Interviewer: The target is a DUF4440 domain-containing protein from Pseudomonadota.
Target sequence: MPTTDKMRRPLAMAACVLLMVAGSGCTTTPPVRVSQPLPCDRPGNNCVNDLMQALEDWKDAYNSRDARRLQQLYAPGALITDDEYTAVPLSGNALPEFFEQMAERPTARMRWIVGNLKLFGDTAVRSGQYEFTEQADGRTMDRPARYSFAYQRIEGRWLIVLQHSTVRP
Starting binder sequence: MIIFAKDIDDVFLKFIDKMDIKPADAVLVKQGGKYIIYVKDDDKWKGKIIKQKGKDTYDLTLLQ

A model of the two together, with the target as the first chain:
Amino acid sequence: MPTTDKMRRPLAMAACVLLMVAGSGCTTTPPVRVSQPLPCDRPGNNCVNDLMQALEDWKDAYNSRDARRLQQLYAPGALITDDEYTAVPLSGNALPEFFEQMAERPTARMRWIVGNLKLFGDTAVRSGQYEFTEQADGRTMDRPARYSFAYQRIEGRWLIVLQHSTVRP
Amino acid sequence: MIIFAKDIDDVFLKFIDKMDIKPADAVLVKQGGKYIIYVKDDDKWKGKIIKQKGKDTYDLTLLQ
């Protein structure tokens, strides 16, 4: 009994065969969900705790002034709109430079002020206010800003797929 | 706990005010068609589910 049928059973056997050409296609696109936990839109799981930890990780990474540490919290293809740093949305190959420019301000810090969270399966949106501070001429300058973060749960990690930030007037 | 409020957002604001919770230590979450207030407690977030009991009456119960 050398083979295990659990993982080798083609969903489709071309058997549906005659009536469906899907049999051919199905052999190359396995279903994604068998070994995955249920989506995070059920109350009582650890998803909110994991997501709140991801927010703490973002704060800690930002405050460490380490561009690579921050970048690791973002999914490939993440979209960033931040009106203090760019007039147009950034993605792809522009993101490393964005994080480097941000890290070049050694006294910049942030803290979360308030926010609400909505979960949609393995996607989450958080919107609210955070506050940036920075030292200038021996004084602390405060800049409140509004944020929206979208997260996707990818391979068990909450990664940022979209960040929008705008300074409050 | 019973809270008299106009809507879910009002429940959240009145709850954190009544319990003297800093806004950074609480979050209103919509999850699975339900609204839950999570409060930070010893580095973990613990939830209370919001159930409407009347027109302007809501009950908050621990999420197990």
All structures here are computed, and each effect comes from comparing interface scores given by a structure prediction model, not from a measurement. Each change is made to the template, meaning the best design so far. The first is Y38W. What does Y38 do before the change?

Designer: Y38 sits in the binder's third strand, where its side chain packs against V48 of the target. With tryptophan there, the design scores below the template, so Y38 stays. The model no longer places the side chain at position 38 with confidence. Tryptophan is also aromatic but larger, so the likely problem is size: the space beside V48 may not suit the bigger ring system.

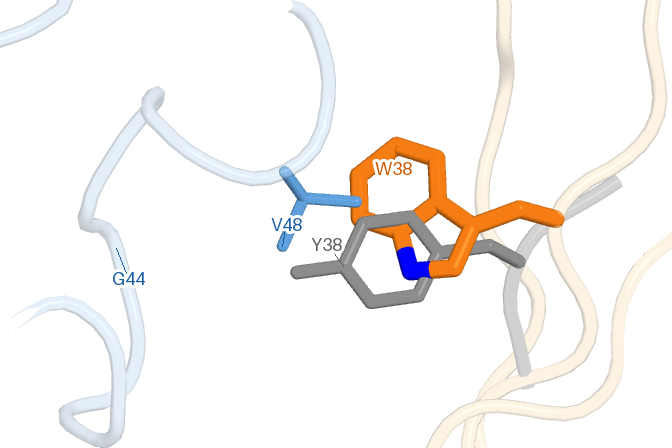
Y38W on the binder, with the old side chain in gray, the new one in orange and target residues G44 and V48 in blue. Dashes in these pictures mark polar contacts in a single prediction; the description keeps to bonds found in a majority of the models.

Interviewer: Next come two changes together, Q31N/G32Q. What is at stake there?

Designer: Q31 is at the end of the binder's second strand. Its side chain hydrogen-bonds to the backbone of target residues C40 and R42, and it also packs against D41, R42, P43 and L119. G32, in the loop that follows, pairs backbone to backbone with the target's D41. The double change is predicted to weaken binding, and the template is kept. Neither new residue has a reliable modelled position. Asparagine is shorter than glutamine and may not reach as far, while glutamine puts a side chain where glycine had none. The two were changed together, so the loss can't be assigned to either.

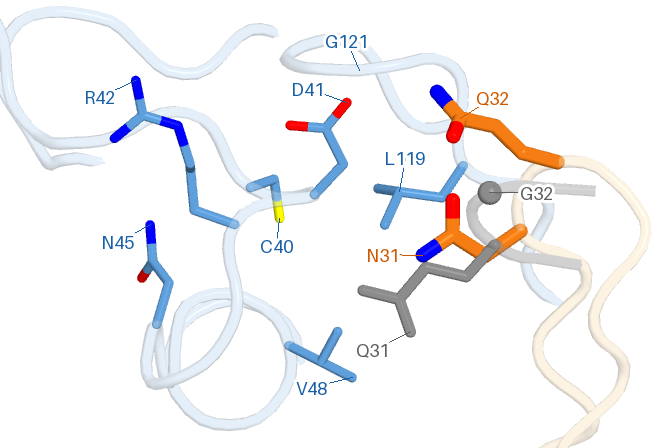
Q31N/G32Q on the binder, with target residues C40, D41, R42, N45, V48, L119 and G121.

Interviewer: Now I36Y. What does the isoleucine touch?

Designer: I36 is in the third strand, and its one listed partner is P43 of the target. Predicted binding is stronger with tyrosine, so I36Y is carried forward into the template. Y36 still packs against P43, while two contacts made by other binder residues drop out: Q31 with R42, and L63 with G44. The gain therefore doesn't come from a longer list of contacts. A plausible reason is that an aromatic ring makes a better partner for a proline than a branched aliphatic chain does.

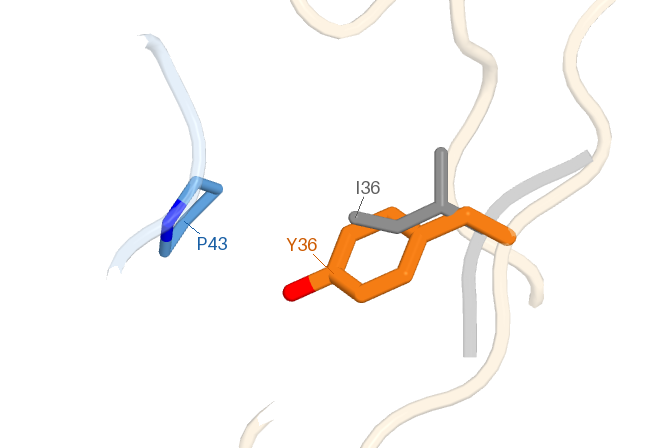
I36Y on the binder, with target residue P43.

Interviewer: On that new template, the next design is A24V/Y38E. What do those two positions contribute?

Designer: A24 lies in a loop and pairs through its backbone with the target's I113. Y38 still packs against the target's V48. The design scores far below the template and is dropped. Both new side chains lose a confident placement. Glutamate brings a negative charge to a spot where tyrosine met a nonpolar valine, which probably hurts, but A24V came along with it and its share is unknown.

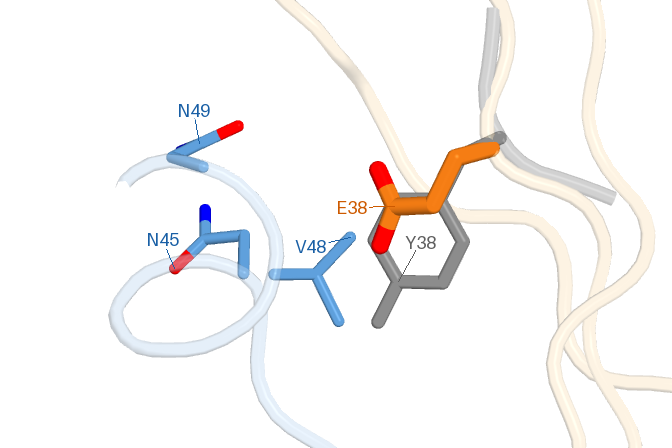
Y38E on the binder, with target residues N45, V48 and N49.

Interviewer: Another pair: V27Q/Y38L. What does V27 do?

Designer: V27 is in the second strand and packs against M52 and N116 of the target, while Y38 covers V48. Together the changes are predicted to impair binding by a large margin, so the template stands. The model isn't sure where either new side chain goes. Glutamine is more polar than valine, which fits poorly beside a methionine. Leucine is nonpolar but has no ring, so greasiness alone may not replace Y38. That remains a guess, since the two changes aren't separated.

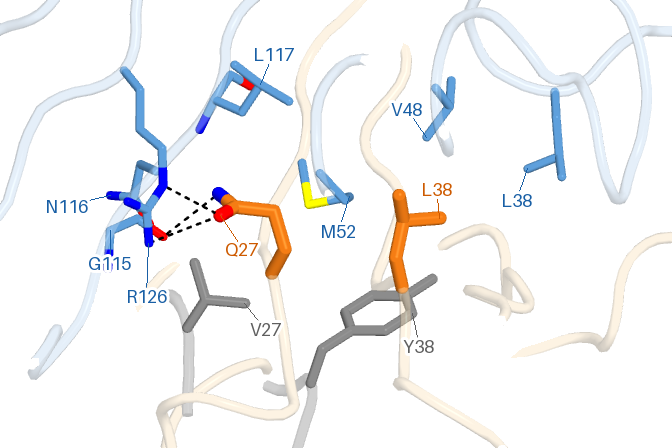
V27Q/Y38L on the binder, with target residues L38, V48, M52, G115, N116, L117 and R126.

Interviewer: Q31 comes up again, this time alone, as Q31F. What would be given up?

Designer: In the current template, the Q31 side chain hydrogen-bonds to the backbone of the target's C40 and R42 and packs against L119. Predicted binding is about level with the template, so the change isn't kept. F31 gives up the hydrogen bonds but packs against C40, D41 and L119, while Y36 loses its contact with P43. Perhaps the added nonpolar contact roughly pays for the lost polar ones.

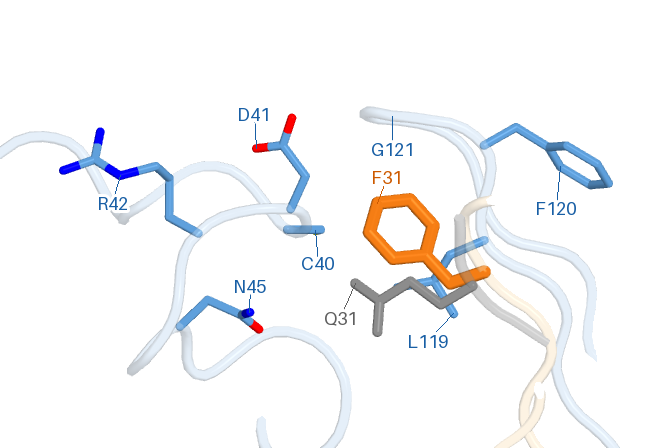
Q31F on the binder, with target residues C40, D41, R42, N45, L119, F120 and G121.

Interviewer: K30R is next. What is the lysine doing?

Designer: K30, in the middle of the second strand, pairs through its backbone with L117 and L119 of the target, and its side chain lies against the target's K118. The swap makes almost no difference to the score, and lysine stays in the template. R30 keeps every one of those contacts. That fits the chemistry: one positive charge replaces another, and it still faces a positively charged lysine.

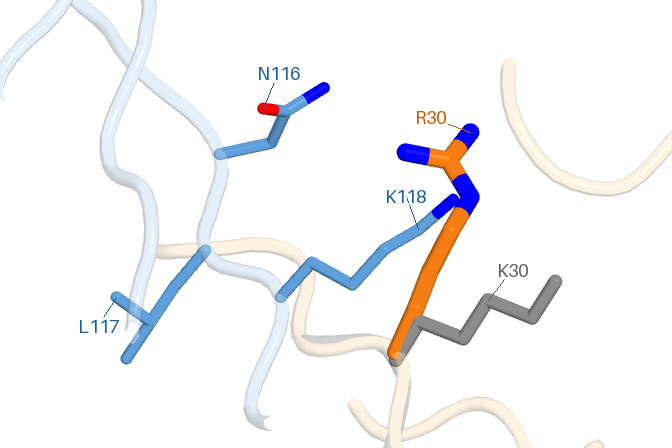
K30R on the binder, with target residues N116, L117 and K118.

Interviewer: What about P23A?

Designer: P23 is in the loop before the second strand and packs against V114 of the target. With alanine, the design scores neither clearly above nor clearly below the template, so P23 remains. A23 still touches V114, though Y36 loses its contact with P43 elsewhere. Alanine is small but nonpolar, and that seems to be enough beside this valine.

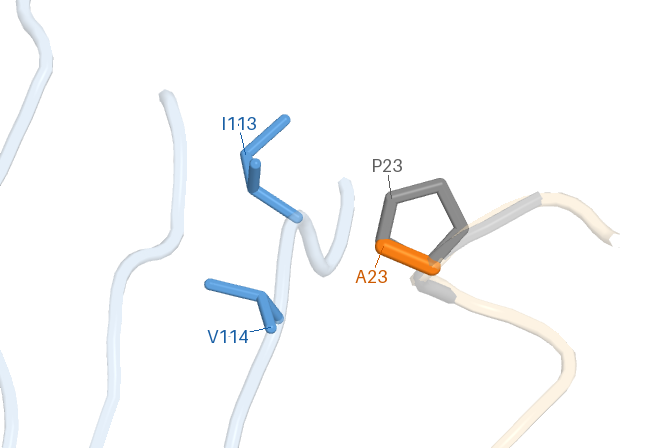
P23A on the binder, with target residues I113 and V114.

Interviewer: Back to position 31, with Q31K. Same starting contacts?

Designer: Yes: side-chain hydrogen bonds to the backbone of the target's C40 and R42, and packing against L119. The effect on predicted binding is negligible, and the template doesn't change. K31 keeps only the contact with L119, and Y36 again loses P43. Lysine and phenylalanine have little in common, yet both come out about even with glutamine. That suggests the hydrogen bonds made by Q31 count for less than they appear to.

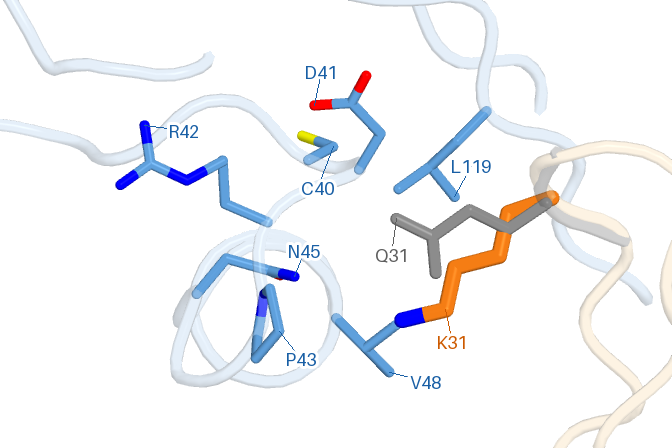
Q31K on the binder, with target residues C40, D41, R42, P43, N45, V48 and L119.

Interviewer: Now Y38R, with nothing else altered.

Designer: Here again the contact in question is the packing of Y38 against the target's V48. The change is predicted to diminish binding severely, so tyrosine stays. The arginine has no dependable modelled position. Since this is a single change, the loss belongs to position 38 itself. A likely reason is that a charged side chain gains little from a nonpolar valine.

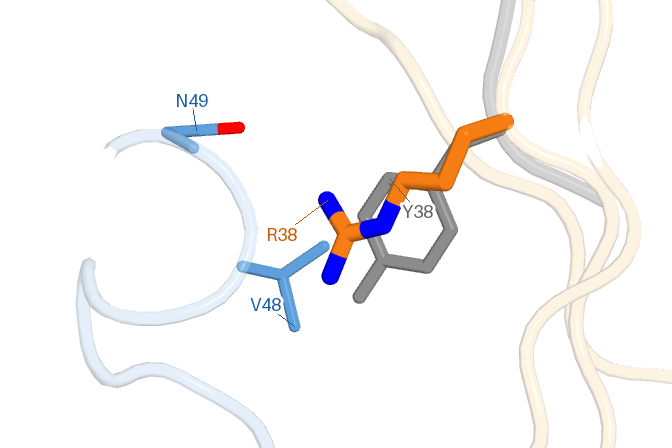
Y38R on the binder, with target residues V48 and N49.

Interviewer: Then W45L/L63I. Where do these sit?

Designer: W45 is in the fourth strand. Its backbone hydrogen-bonds to N49 of the target, and its side chain packs against N49 and M52. L63 is in a loop near the end of the chain and packs against the target's P43. Predicted binding is far weaker with both changes, and neither is kept. L45 still packs against V48, N49 and M52, but I63 has no steady contact with the target, and Y36 loses P43 as well. Leucine is much smaller than tryptophan and may fill the site less well. How much of the loss belongs to each change is open.

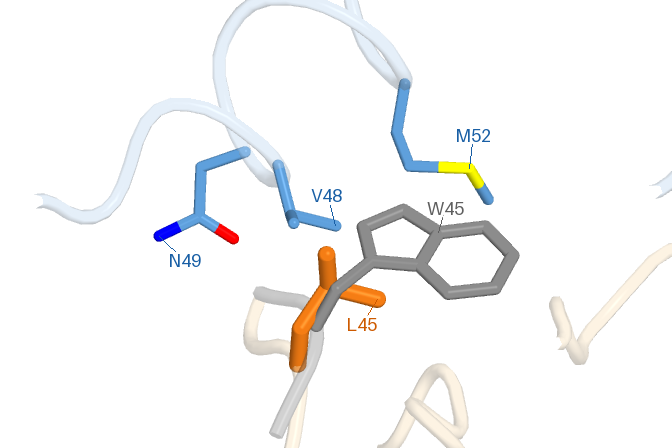
W45L on the binder, with target residues V48, N49 and M52.

Interviewer: The next pair is K30E/K44L. What are the two lysines doing?

Designer: K30 pairs through its backbone with the target's L117 and L119 and lies against K118. K44, in the fourth strand, comes only marginally close to N49. This design scores above the template, so both changes are carried forward. E30 keeps the backbone pairing and forms a salt bridge with K118, while L44 is as marginal as the lysine was. Placing a negative charge beside the target's lysine, instead of a second positive one, is the likely source of the gain. K44L was never tested alone, though, so it may contribute too.

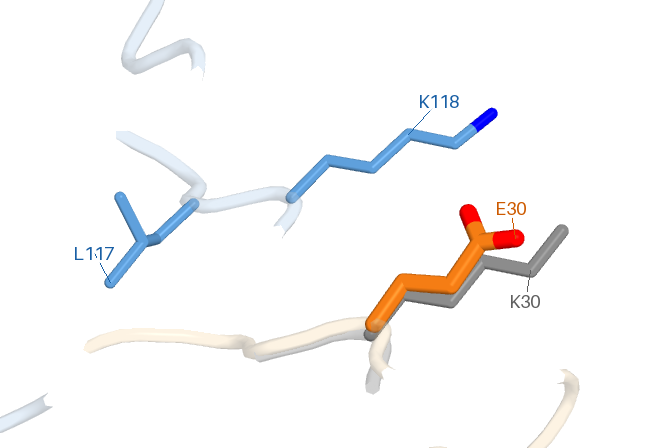
K30E on the binder, with target residues L117 and K118.

Interviewer: With those two in the template, what about Q31H/Y38K?

Designer: Q31 now hydrogen-bonds through its side chain to the backbone of the target's C40 and packs against L119, and Y38 packs against V48. The pair is predicted to weaken binding greatly, and the template is retained. Neither new side chain is placed with confidence. Y38K again swaps an aromatic ring for a charge beside a valine, as Y38R did, so it may account for much of the loss. What Q31H does by itself isn't known.

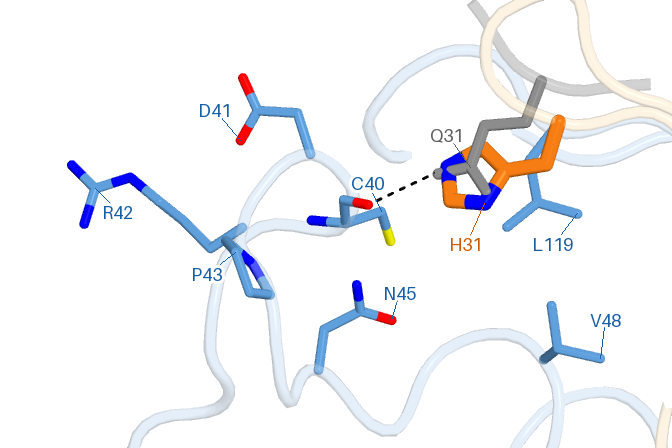
Q31H on the binder, with target residues C40, D41, R42, P43, N45, V48 and L119.

Interviewer: V27F/D43Q is next. What changes hands?

Designer: V27 packs against M52 and N116 of the target. D43, in a loop, makes only slight contact with N49. The design falls far below the template and is set aside. Oddly, F27 touches more of the target than valine did: M52, L55, G115, N116 and R126. Q43 has no steady contact. The contacts don't explain the drop. Phenylalanine may simply be too large for the site, but D43Q is also in play.

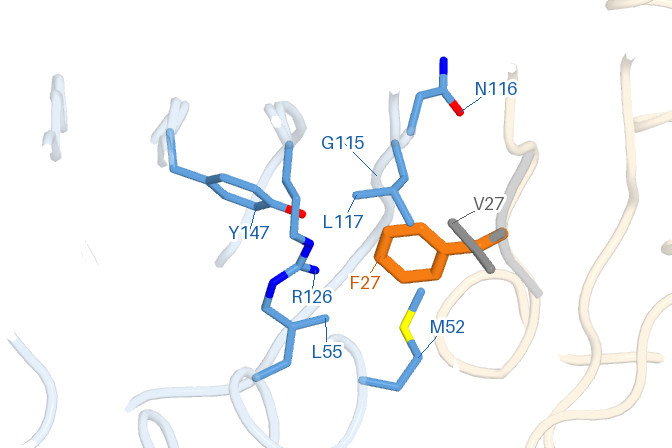
V27F on the binder, with target residues M52, L55, G115, N116, L117, R126 and Y147.

Interviewer: Next, G47P. Does the glycine touch the target at all?

Designer: Not steadily. G47 is in the fourth strand and has no side chain to offer. Changing it to proline is predicted to improve binding, and P47 joins the template. P47 packs against the target's P43, and Q31 picks up contacts with R42 and P43. The salt bridge between E30 and K118 is no longer seen. The simplest reading is that proline adds nonpolar surface next to another proline.

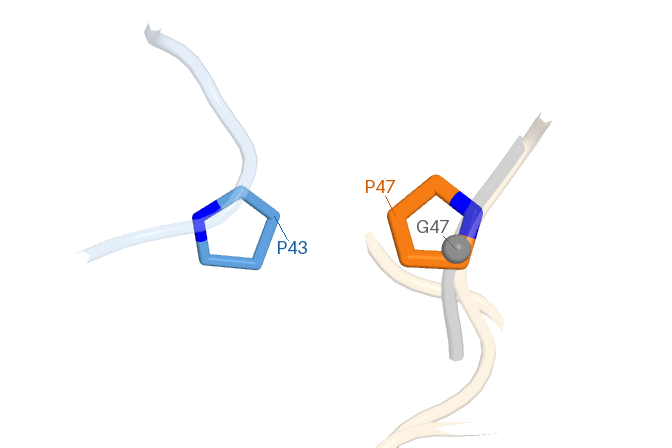
G47P on the binder, with target residue P43.

Interviewer: And V27K?

Designer: V27 still packs against the target's M52 and N116. As lysine, it is predicted to impair binding badly, and valine stays. K27 keeps M52 but loses N116, and its positive charge lies close to that of the target's R126. The salt bridge between E30 and K118 returns, but P23 loses V114, V29 loses V48 and Q31 loses P43. Repulsion between like charges is a reasonable explanation, as is the poor match between a charged group and a methionine.

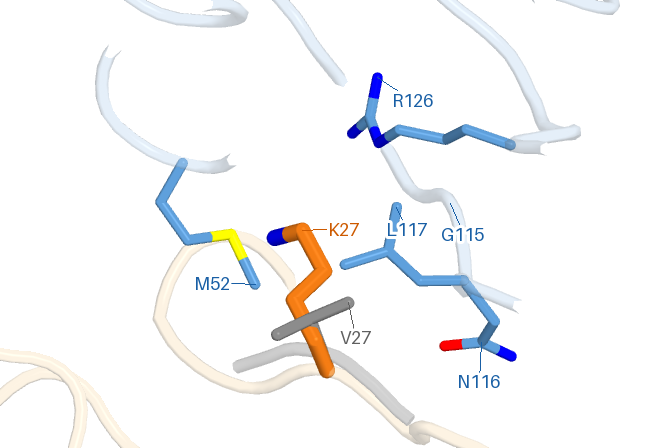
V27K on the binder, with target residues M52, G115, N116, L117 and R126.

Interviewer: So which design ends up best?

Designer: The template that carries I36Y, K30E, K44L and G47P. It scores far above the starting design, though whether it binds in reality is unknown.
Final binder sequence: MIIFAKDIDDVFLKFIDKMDIKPADAVLVEQGGKYYIYVKDDDLWKPKIIKQKGKDTYDLTLLQ

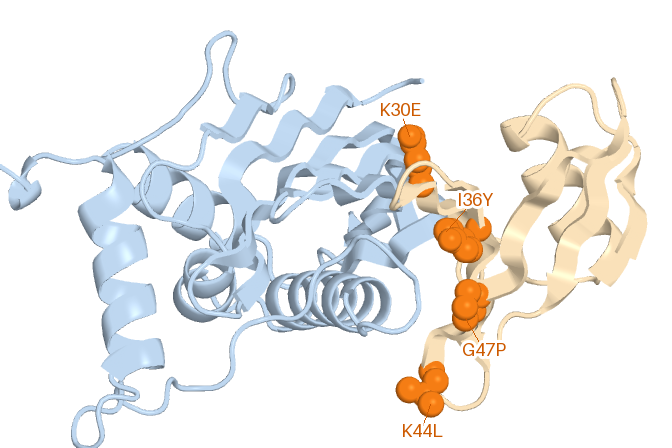
The whole final complex, with the target in pale blue, the binder in pale orange and the side chains that differ from the start as orange spheres.

Interviewer: What does this target want from a binder, then?

Designer: The predictions favor a nonpolar, partly aromatic surface around the target's P43, V48 and M52. Near P43, tyrosine at 36 and proline at 47 each help as single changes. L63 also packs there, but it was only tested together with W45.

Position 38 is the most demanding. Tyrosine beats every replacement tried. Tryptophan and arginine lose on their own, while glutamate, leucine and lysine lose in pairs. Keep the tyrosine, and above all avoid charge there.

Position 27 favors valine, a compact nonpolar residue beside M52. Lysine alone is predicted to be very harmful. Glutamine and phenylalanine also do badly, but each came with a second change. W45 looks worth keeping on similar, less certain evidence.

At position 30, a negative charge suits the target's K118. Arginine does no better than lysine, and the glutamate design scores higher, with the caveat that K44L came with it. The salt bridge itself comes and goes between models, so it's safer to trust the match of charges than that one contact.

Some positions are forgiving. P23 tolerates alanine, and Q31 tolerates phenylalanine or lysine, so its hydrogen bonds don't seem essential. Its asparagine and histidine versions were only seen in losing pairs. The broader lesson is that counting contacts can mislead: F27 gains several in a design that scores far lower, while Y36 gains none and scores higher.